The target is a RelE family toxin from a type II toxin-antitoxin system of Nocardiaceae, and the binder is an antibody Fv.

Target sequence: MTPNRYSVTFTSSAKRDLKKIAKHDRKLATDLLDFAENLGGNPRPHGCTKLTDREGYRVRFGDFRILYLVLDKEVEVHVFRVGDRKEVY

Starting design: VH: EVKLEESGGGLVQPGGSMKLSCAASGFPFSKHRMNWVRQSPEKGLEWVAEILPKLLGSAIYYAESVKERFTILRDDSKSSVYLQMNSLRAEDTGIYYCSRKAVVLSGGGYLFMGVWGAGTTVTVSS VL: DIQMTQSPTSLSASVGETVTITCRTSENINNKLTWYQQKQGKSPQVLVYNANNLADGVPSRFSGSGSGTQYSLKINSLQPEDFGTYYCQHYYGALYTFGGGTKLEIK

Modelled complex:
Amino acid sequence: MTPNRYSVTFTSSAKRDLKKIAKHDRKLATDLLDFAENLGGNPRPHGCTKLTDREGYRVRFGDFRILYLVLDKEVEVHVFRVGDRKEVY
Amino acid sequence: EVKLEESGGGLVQPGGSMKLSCAASGFPFSKHRMNWVRQSPEKGLEWVAEILPKLLGSAIYYAESVKERFTILRDDSKSSVYLQMNSLRAEDTGIYYCSRKAVVLSGGGYLFMGVWGAGTTVTVSS
Amino acid sequence: DIQMTQSPTSLSASVGETVTITCRTSENINNKLTWYQQKQGKSPQVLVYNANNLADGVPSRFSGSGSGTQYSLKINSLQPEDFGTYYCQHYYGALYTFGGGTKLEIK
Repeated sequence: MTPNRYSVTFTSSAKRDLKKIAKHDRKLATDLLDFAENLGGNPRPHGCTKLTDREGYRVRFGDFRILYLVLDKEVEVHVFRVGDRKEVY
Repeated sequence: EVKLEESGGGLVQPGGSMKLSCAASGFPFSKHRMNWVRQSPEKGLEWVAEILPKLLGSAIYYAESVKERFTILRDDSKSSVYLQMNSLRAEDTGIYYCSRKAVVLSGGGYLFMGVWGAGTTVTVSS
Repeated sequence: DIQMTQSPTSLSASVGETVTITCRTSENINNKLTWYQQKQGKSPQVLVYNANNLADGVPSRFSGSGSGTQYSLKINSLQPEDFGTYYCQHYYGALYTFGGGTKLEIK
């Protein structure tokens, strides 16, 4: 049996990131939220990258990046940043 | 297993009202946007309404053809989405599906309506 | 609203033939187009997303192409299980629109 999906949570910072995006483009913010939620089913998808300067991973959604931690023991994904490529590095 | 189950359809007279329900299971419902899509022989598939998750203010969008007559609602505690239909017209006749987006994570991310219920039939006839 | 014109409305073809279904839009939708297949009595299933990406489990005889305002779905070497109705859908901007559908019947 494959493991059940990971629980996906968002830090206060990631929630603020999504809400800022939603002020300009609610459809984009909701697409980003949907994309991040699906990391629960595959926390290390093809194309994810380990971060070099800190713990965690990033994935690409268009020009945007989602930064997150994978807590394998807890079976959790913690999203801590969502933003345009230039703003999350 | 992800499941969506619509109910509440039936026969209604023009000008009447009807409320459809969609019960969801197998995913964190409160975190997903939900959609209603209908189908008729004359028009085929027609998107009806979308409601966003609470985190994004539960924003609501309607097709122009149903705006001000239909109301989409969600109840996250029951993992359900509803469609209140008022002032029904013959052209509202069809099969009503609820649907959730599916996501492809690879390739920079893509979304489509990938989860559908079996539908519930609404007939508006005098 | 962005208008969608899907053609042909219906199509009869034999097993083994190649068919092409087209979808034209009134505005550039920047490849934000999905193709669905609906078999009789079933709900729609995705075939192609983002104009040219084949969904998981879809046979390679299906392909999507196009850009801007014109998009096509091609089915090579038609099989009996391909009979059904096909829809294009755009999701550009805040709203969704489906094409009128193409009913594919086996000759």

Every structure and binding outcome here comes from computation, and nothing has been measured. Numbering is sequential along each chain rather than by an antibody scheme. Binder residues carry VH or VL, and all others are the target's.

The starting design sits along the target helix running from R26 to L39. CDR-H1 faces its acidic D31, D34 and E37, while CDR-H2 rests against R26, A29, T30 and L33. CDR-H3 covers F35, N38 and L39 and reaches beyond the helix to P45, F61 and G62. For now, this is the running best.

VH L111, in CDR-H3, lies against D31, D34 and F61. Is the design predicted to bind worse after VH L111→N? Yes, far worse. The mutant has no reliable pose, so its contacts cannot be read. A small polar amide is probably a poor substitute for leucine against the ring of F61.

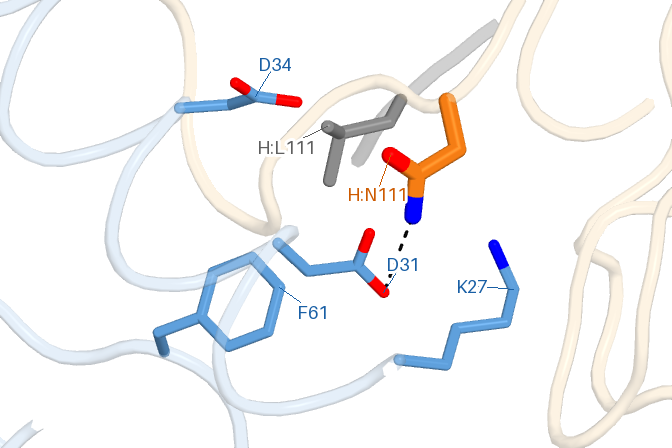
VH L111→N beside target K27, D31, D34 and F61, with the old side chain gray, the new one orange and target residues blue. The close-ups each come from a single predicted structure, whose polar contacts are dashed; some don't hold up in repeat predictions, and the text doesn't count them.

VH S106 in CDR-H3 only grazes H46, and VL A94 in CDR-L3 only grazes K27. What do VH S106→Y and VL A94→G together do to predicted binding? It becomes much weaker, and the Fv cannot be placed with confidence. Tyrosine may crowd one loop, or glycine may loosen the other, but neither swap can be blamed individually.

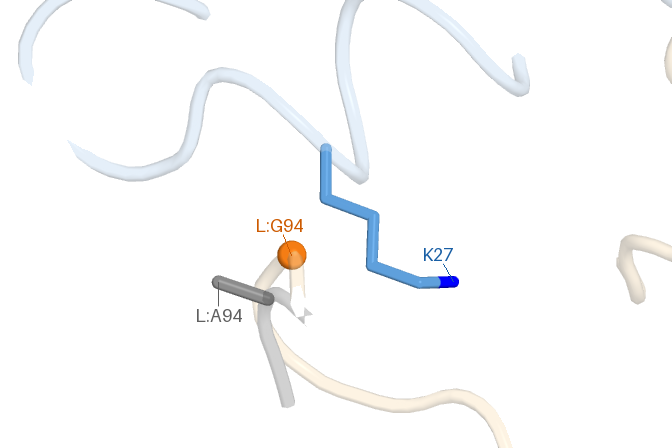
VL A94→G near target K27, with the mutant laid onto the earlier design's pose.

VH L56, in CDR-H2, rests on A29, T30 and L33. Which way does predicted binding move with VH L56→T? Downward, with no dependable pose. Threonine is shorter and brings a hydroxyl to a largely nonpolar patch, which likely costs hydrophobic contact.

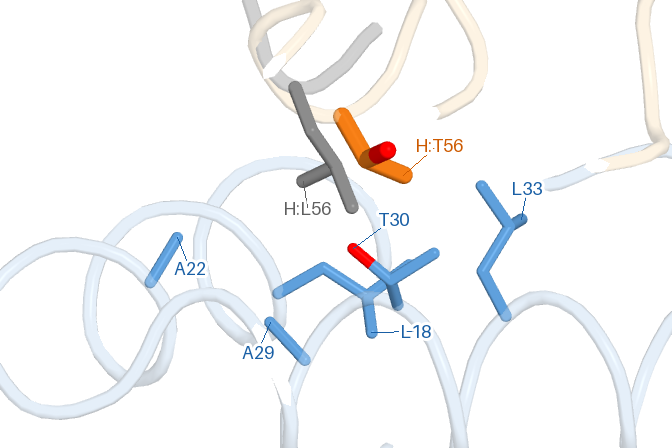
VH L56→T among target L18, A22, A29, T30 and L33, with the mutant laid onto the earlier design's pose.

VH R33, in CDR-H1, leans on T30 and forms salt bridges with D31 and D34. Is the modelled binder worse after VH R33→G? Yes, by a wide margin, and its placement becomes uncertain. Glycine removes both the reach and the positive charge that presumably anchor this loop to the aspartates.

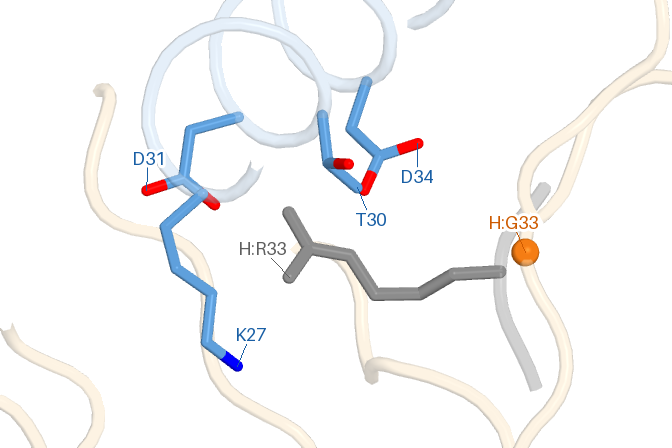
VH R33→G with target K27, T30, D31 and D34.

VH P53, in CDR-H2, fits against T30 and L33. What consequence does VH P53→L have for predicted binding? It weakens greatly, and no convincing pose emerges. Both residues are nonpolar, so the likelier trouble is shape: proline restrains the loop and fits compactly where leucine may not.

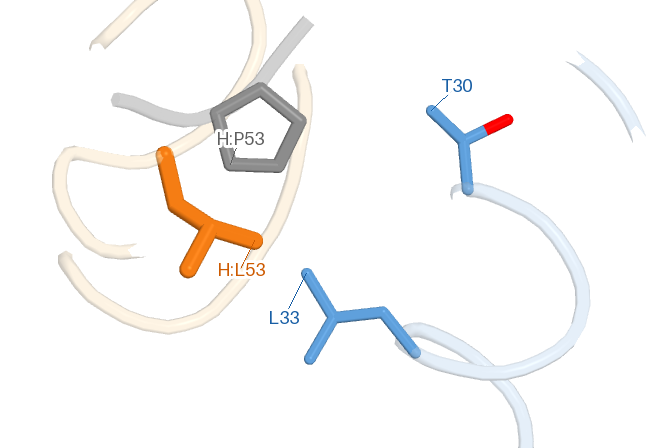
VH P53→L against target T30 and L33.

VH L105, in CDR-H3, contacts F35, N38, L39 and P45. In which direction does computed binding go with VH L105→M? Upward, and this mutant becomes the running best. Methionine touches the same residues, so the contacts alone do not explain the gain. Its longer, flexible chain may settle better into this mostly hydrophobic pocket.

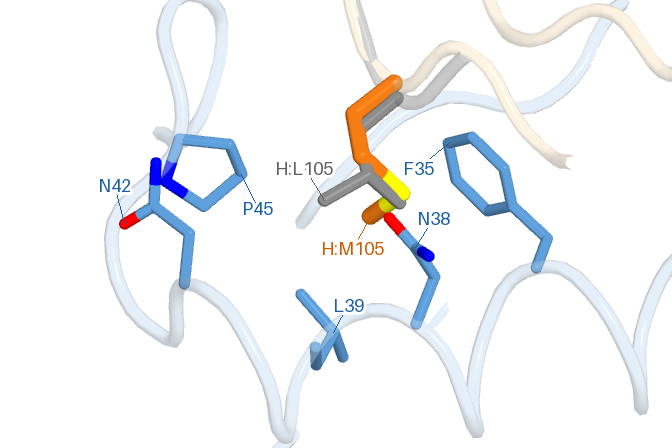
VH L105→M among target F35, N38, L39, N42 and P45.

VH G107, in CDR-H3, has no lasting contact with the target. Should we expect a worse binder after VH G107→D? Yes, it is predicted to bind worse. The aspartate merely brushes R60, without forming a salt bridge. The loop may need glycine's backbone freedom more than it needs a charge.

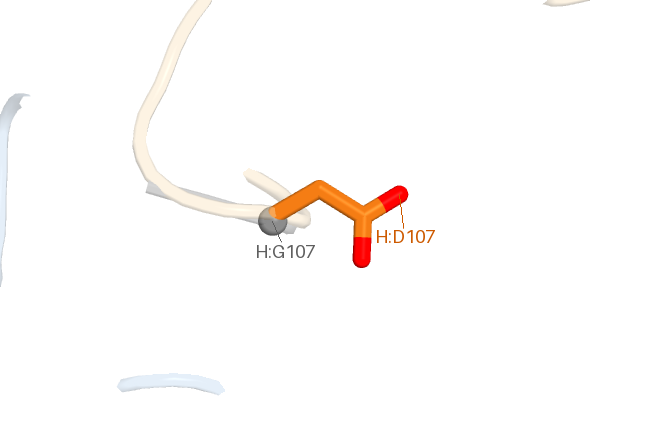
VH G107→D, with no target residue close enough to be drawn.

In the running best, VH L56 touches L18 as well as A29, T30 and L33. What does VH L56→I do to modelled binding? It becomes stronger, and the swap joins VH M105 in the running best. Isoleucine keeps A29, T30 and L33 and trades L18 for R26. Since threonine branches in the same way yet fared worse, the gain probably comes from a fully nonpolar side chain whose shape suits the helix.

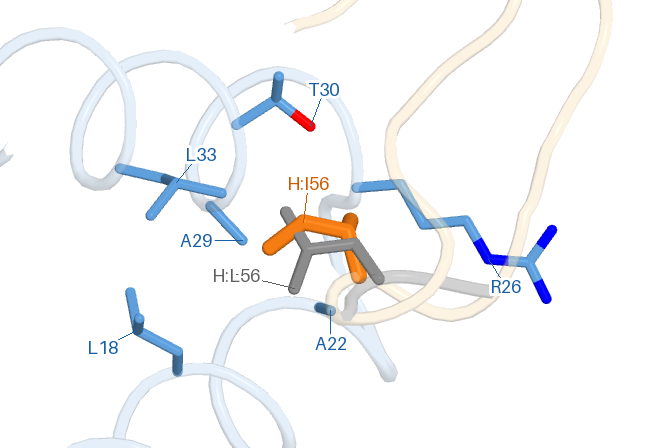
VH L56→I among target L18, A22, R26, A29, T30 and L33.

VH R33 still touches T30 and pairs with D31 and D34, though it also lies near the like charge of K27. Where does predicted binding go with VH R33→P? Steeply downward, leaving no trustworthy pose. Any relief from repulsion by K27 seems outweighed by the lost salt bridges, and proline may also distort the loop.

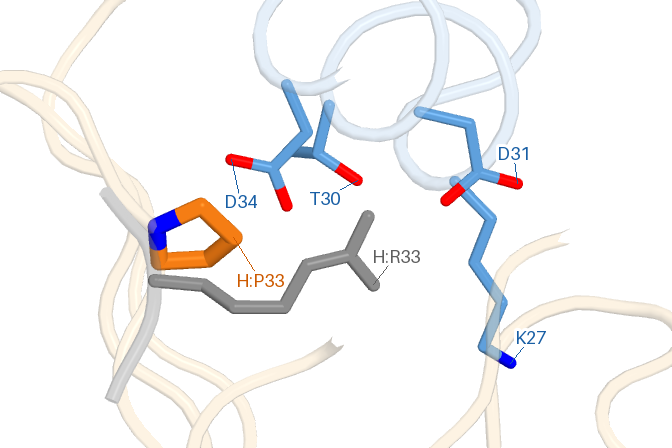
VH R33→P with target K27, T30, D31 and D34.

VH G108, in CDR-H3, makes a backbone-to-backbone hydrogen bond with G62. Is binding predicted to be worse after VH G108→L? Yes, much worse, and the complex has no well-defined arrangement. Although that bond uses no side chain, it may require a close approach or a backbone conformation that leucine cannot manage.

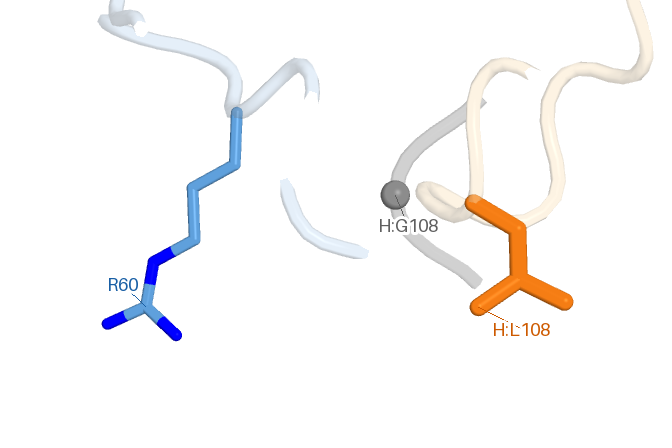
VH G108→L near target R60.

VH K31, in CDR-H1, hydrogen-bonds to the backbone of V8 and lies against E37 in a salt bridge. What follows for computed binding from VH K31→Y? It strengthens, and the running best takes on this swap too. Tyrosine gives up both polar bonds but rests on F10, L33 and E37. Nearby, VH P28 now touches E37 and VH H32 hydrogen-bonds to it. Covering the nonpolar surface between strand and helix seems worth more than lysine's charge, particularly with neighbours attending to E37.

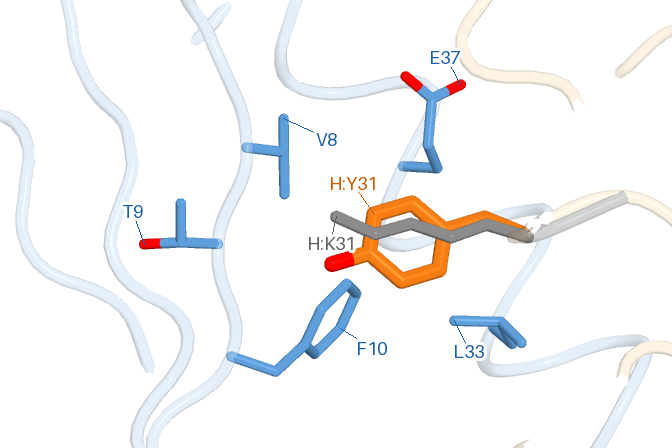
VH K31→Y with target V8, T9, F10, L33 and E37.

VH L111 remains against D31, D34 and F61. Which way does modelled binding move with VH L111→F? It stays about level, so leucine is kept. Phenylalanine holds the same contacts, but VH V103 loses D34 and F35, and VH G108 loses its bond to G62. The ring appears to supply the nonpolar surface that asparagine lacked, while its bulk may displace the rest of the loop.

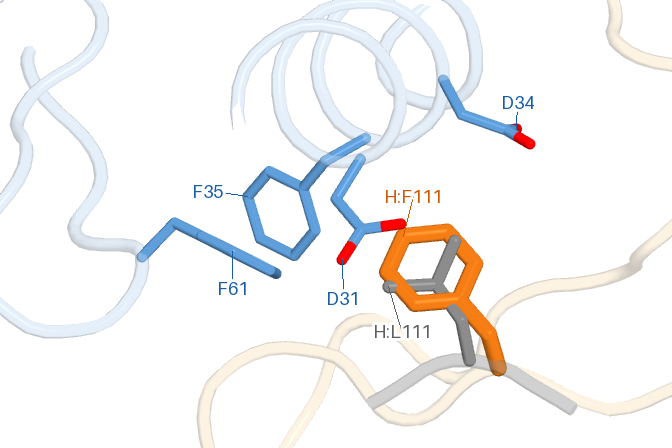
VH L111→F beside target D31, D34, F35 and F61.

VL A94 now hydrogen-bonds to K27 through its backbone. Is the design expected to bind worse after VL A94→P? No, about the same, and alanine stays. The bond survives, presumably because it uses the carbonyl oxygen, which proline also offers.

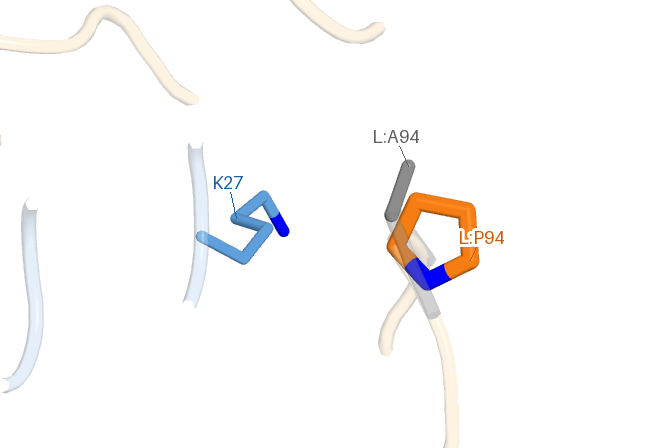
VL A94→P near target K27.

VH R33 continues to sit near K27, touching T30 and bridging to D31 and D34. What is the predicted effect of VH R33→Y? Binding becomes far weaker, with no credible pose. Tyrosine has size and a hydrogen-bonding group, yet it fares badly just as glycine and proline do. The common loss is arginine's positive charge, which points to the salt bridges as what matters.

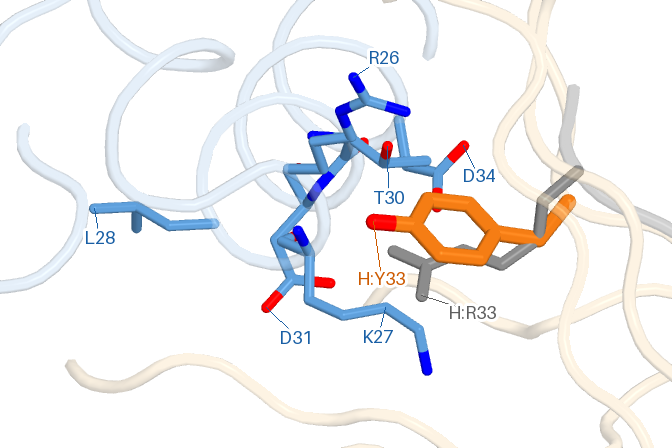
VH R33→Y near target K27, T30, D31 and D34, with the mutant laid onto the earlier design's pose.

VH G107 still makes no steady contact, but the running best has since acquired VH I56 and VH Y31. Where does predicted binding go with VH G107→D in this setting? Sharply downward. Aspartate again only skims R60. VH I56 gains contact with A22 and VH V103 gains a backbone hydrogen bond to N38, but VH L52 leaves T30 and VH G108 loses its bond to G62. This suggests that the glycine helps position its neighbour, and that replacing it shifts the wider interface.

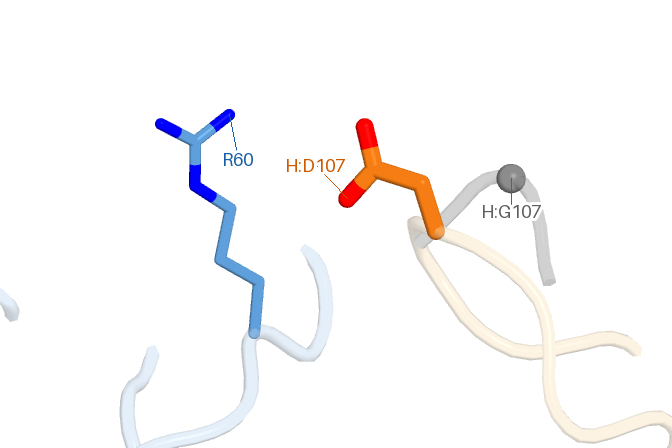
VH G107→D near target R60.

VH H32, in CDR-H1, hydrogen-bonds to E37, while VH M105 sits among F35, N38, L39 and P45. Is the predicted binder worse after VH H32→R and VH M105→Y together? No, it is better, and both swaps enter the running best. Arginine lies against D34 and E37 and forms a salt bridge with E37, despite the like charge of R5 nearby. Tyrosine keeps methionine's contacts, reaches V59, and hydrogen-bonds to N38 and to the backbone of F35 and L39. Either the charge pairing or the fuller pocket could account for the gain, and these swaps are not tested apart.

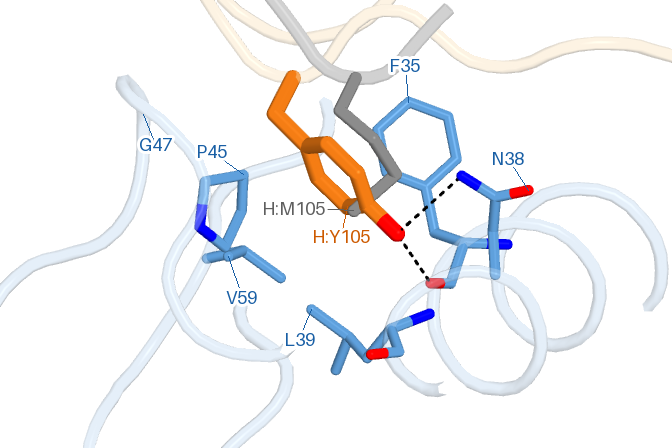
VH M105→Y among target F35, N38, L39, P45, G47 and V59.

That mutant is the overall best. It differs from the start by VH K31→Y, VH H32→R, VH L56→I and VH L105→Y, and it is predicted to bind far better, with a confidently modelled interface.

Final design: VH: EVKLEESGGGLVQPGGSMKLSCAASGFPFSYRRMNWVRQSPEKGLEWVAEILPKLIGSAIYYAESVKERFTILRDDSKSSVYLQMNSLRAEDTGIYYCSRKAVVYSGGGYLFMGVWGAGTTVTVSS VL: DIQMTQSPTSLSASVGETVTITCRTSENINNKLTWYQQKQGKSPQVLVYNANNLADGVPSRFSGSGSGTQYSLKINSLQPEDFGTYYCQHYYGALYTFGGGTKLEIK

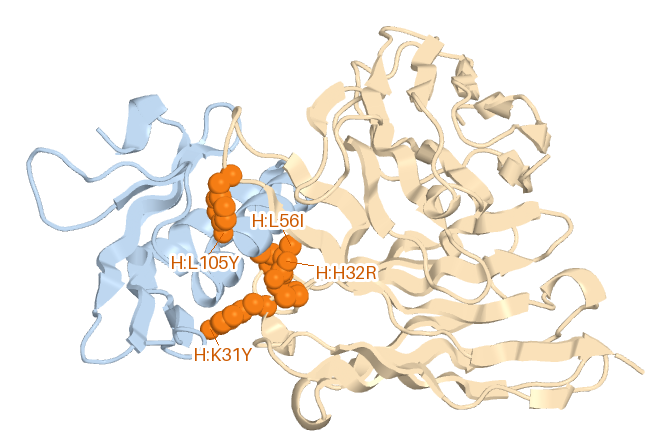
The whole final complex, with the target pale blue, the binder pale orange and the side chains that differ from the start as orange spheres.

So what does this target want? The predictions favor positive charge facing the acidic side of its helix, above all VH R33 against D31 and D34. VH R32 at E37 fits that pattern, though it is supported only in combination with VH Y105. Around these charges they favor well-fitted, largely nonpolar side chains: tyrosine at VH 31 over F10 and L33, proline at VH 53 and isoleucine at VH 56 along the helix, and leucine or phenylalanine at VH 111 against F61. The pocket lined by F35, L39 and P45 favors methionine over leucine at VH 105, and the best design fills it with a tyrosine that also makes hydrogen bonds.

The predictions argue against giving up VH R33, putting small polar residues at VH 56 or VH 111, and trading VH P53 for leucine. They also favor keeping the glycines at VH 107 and VH 108, where added side chains appear to disturb the backbone meeting with G62.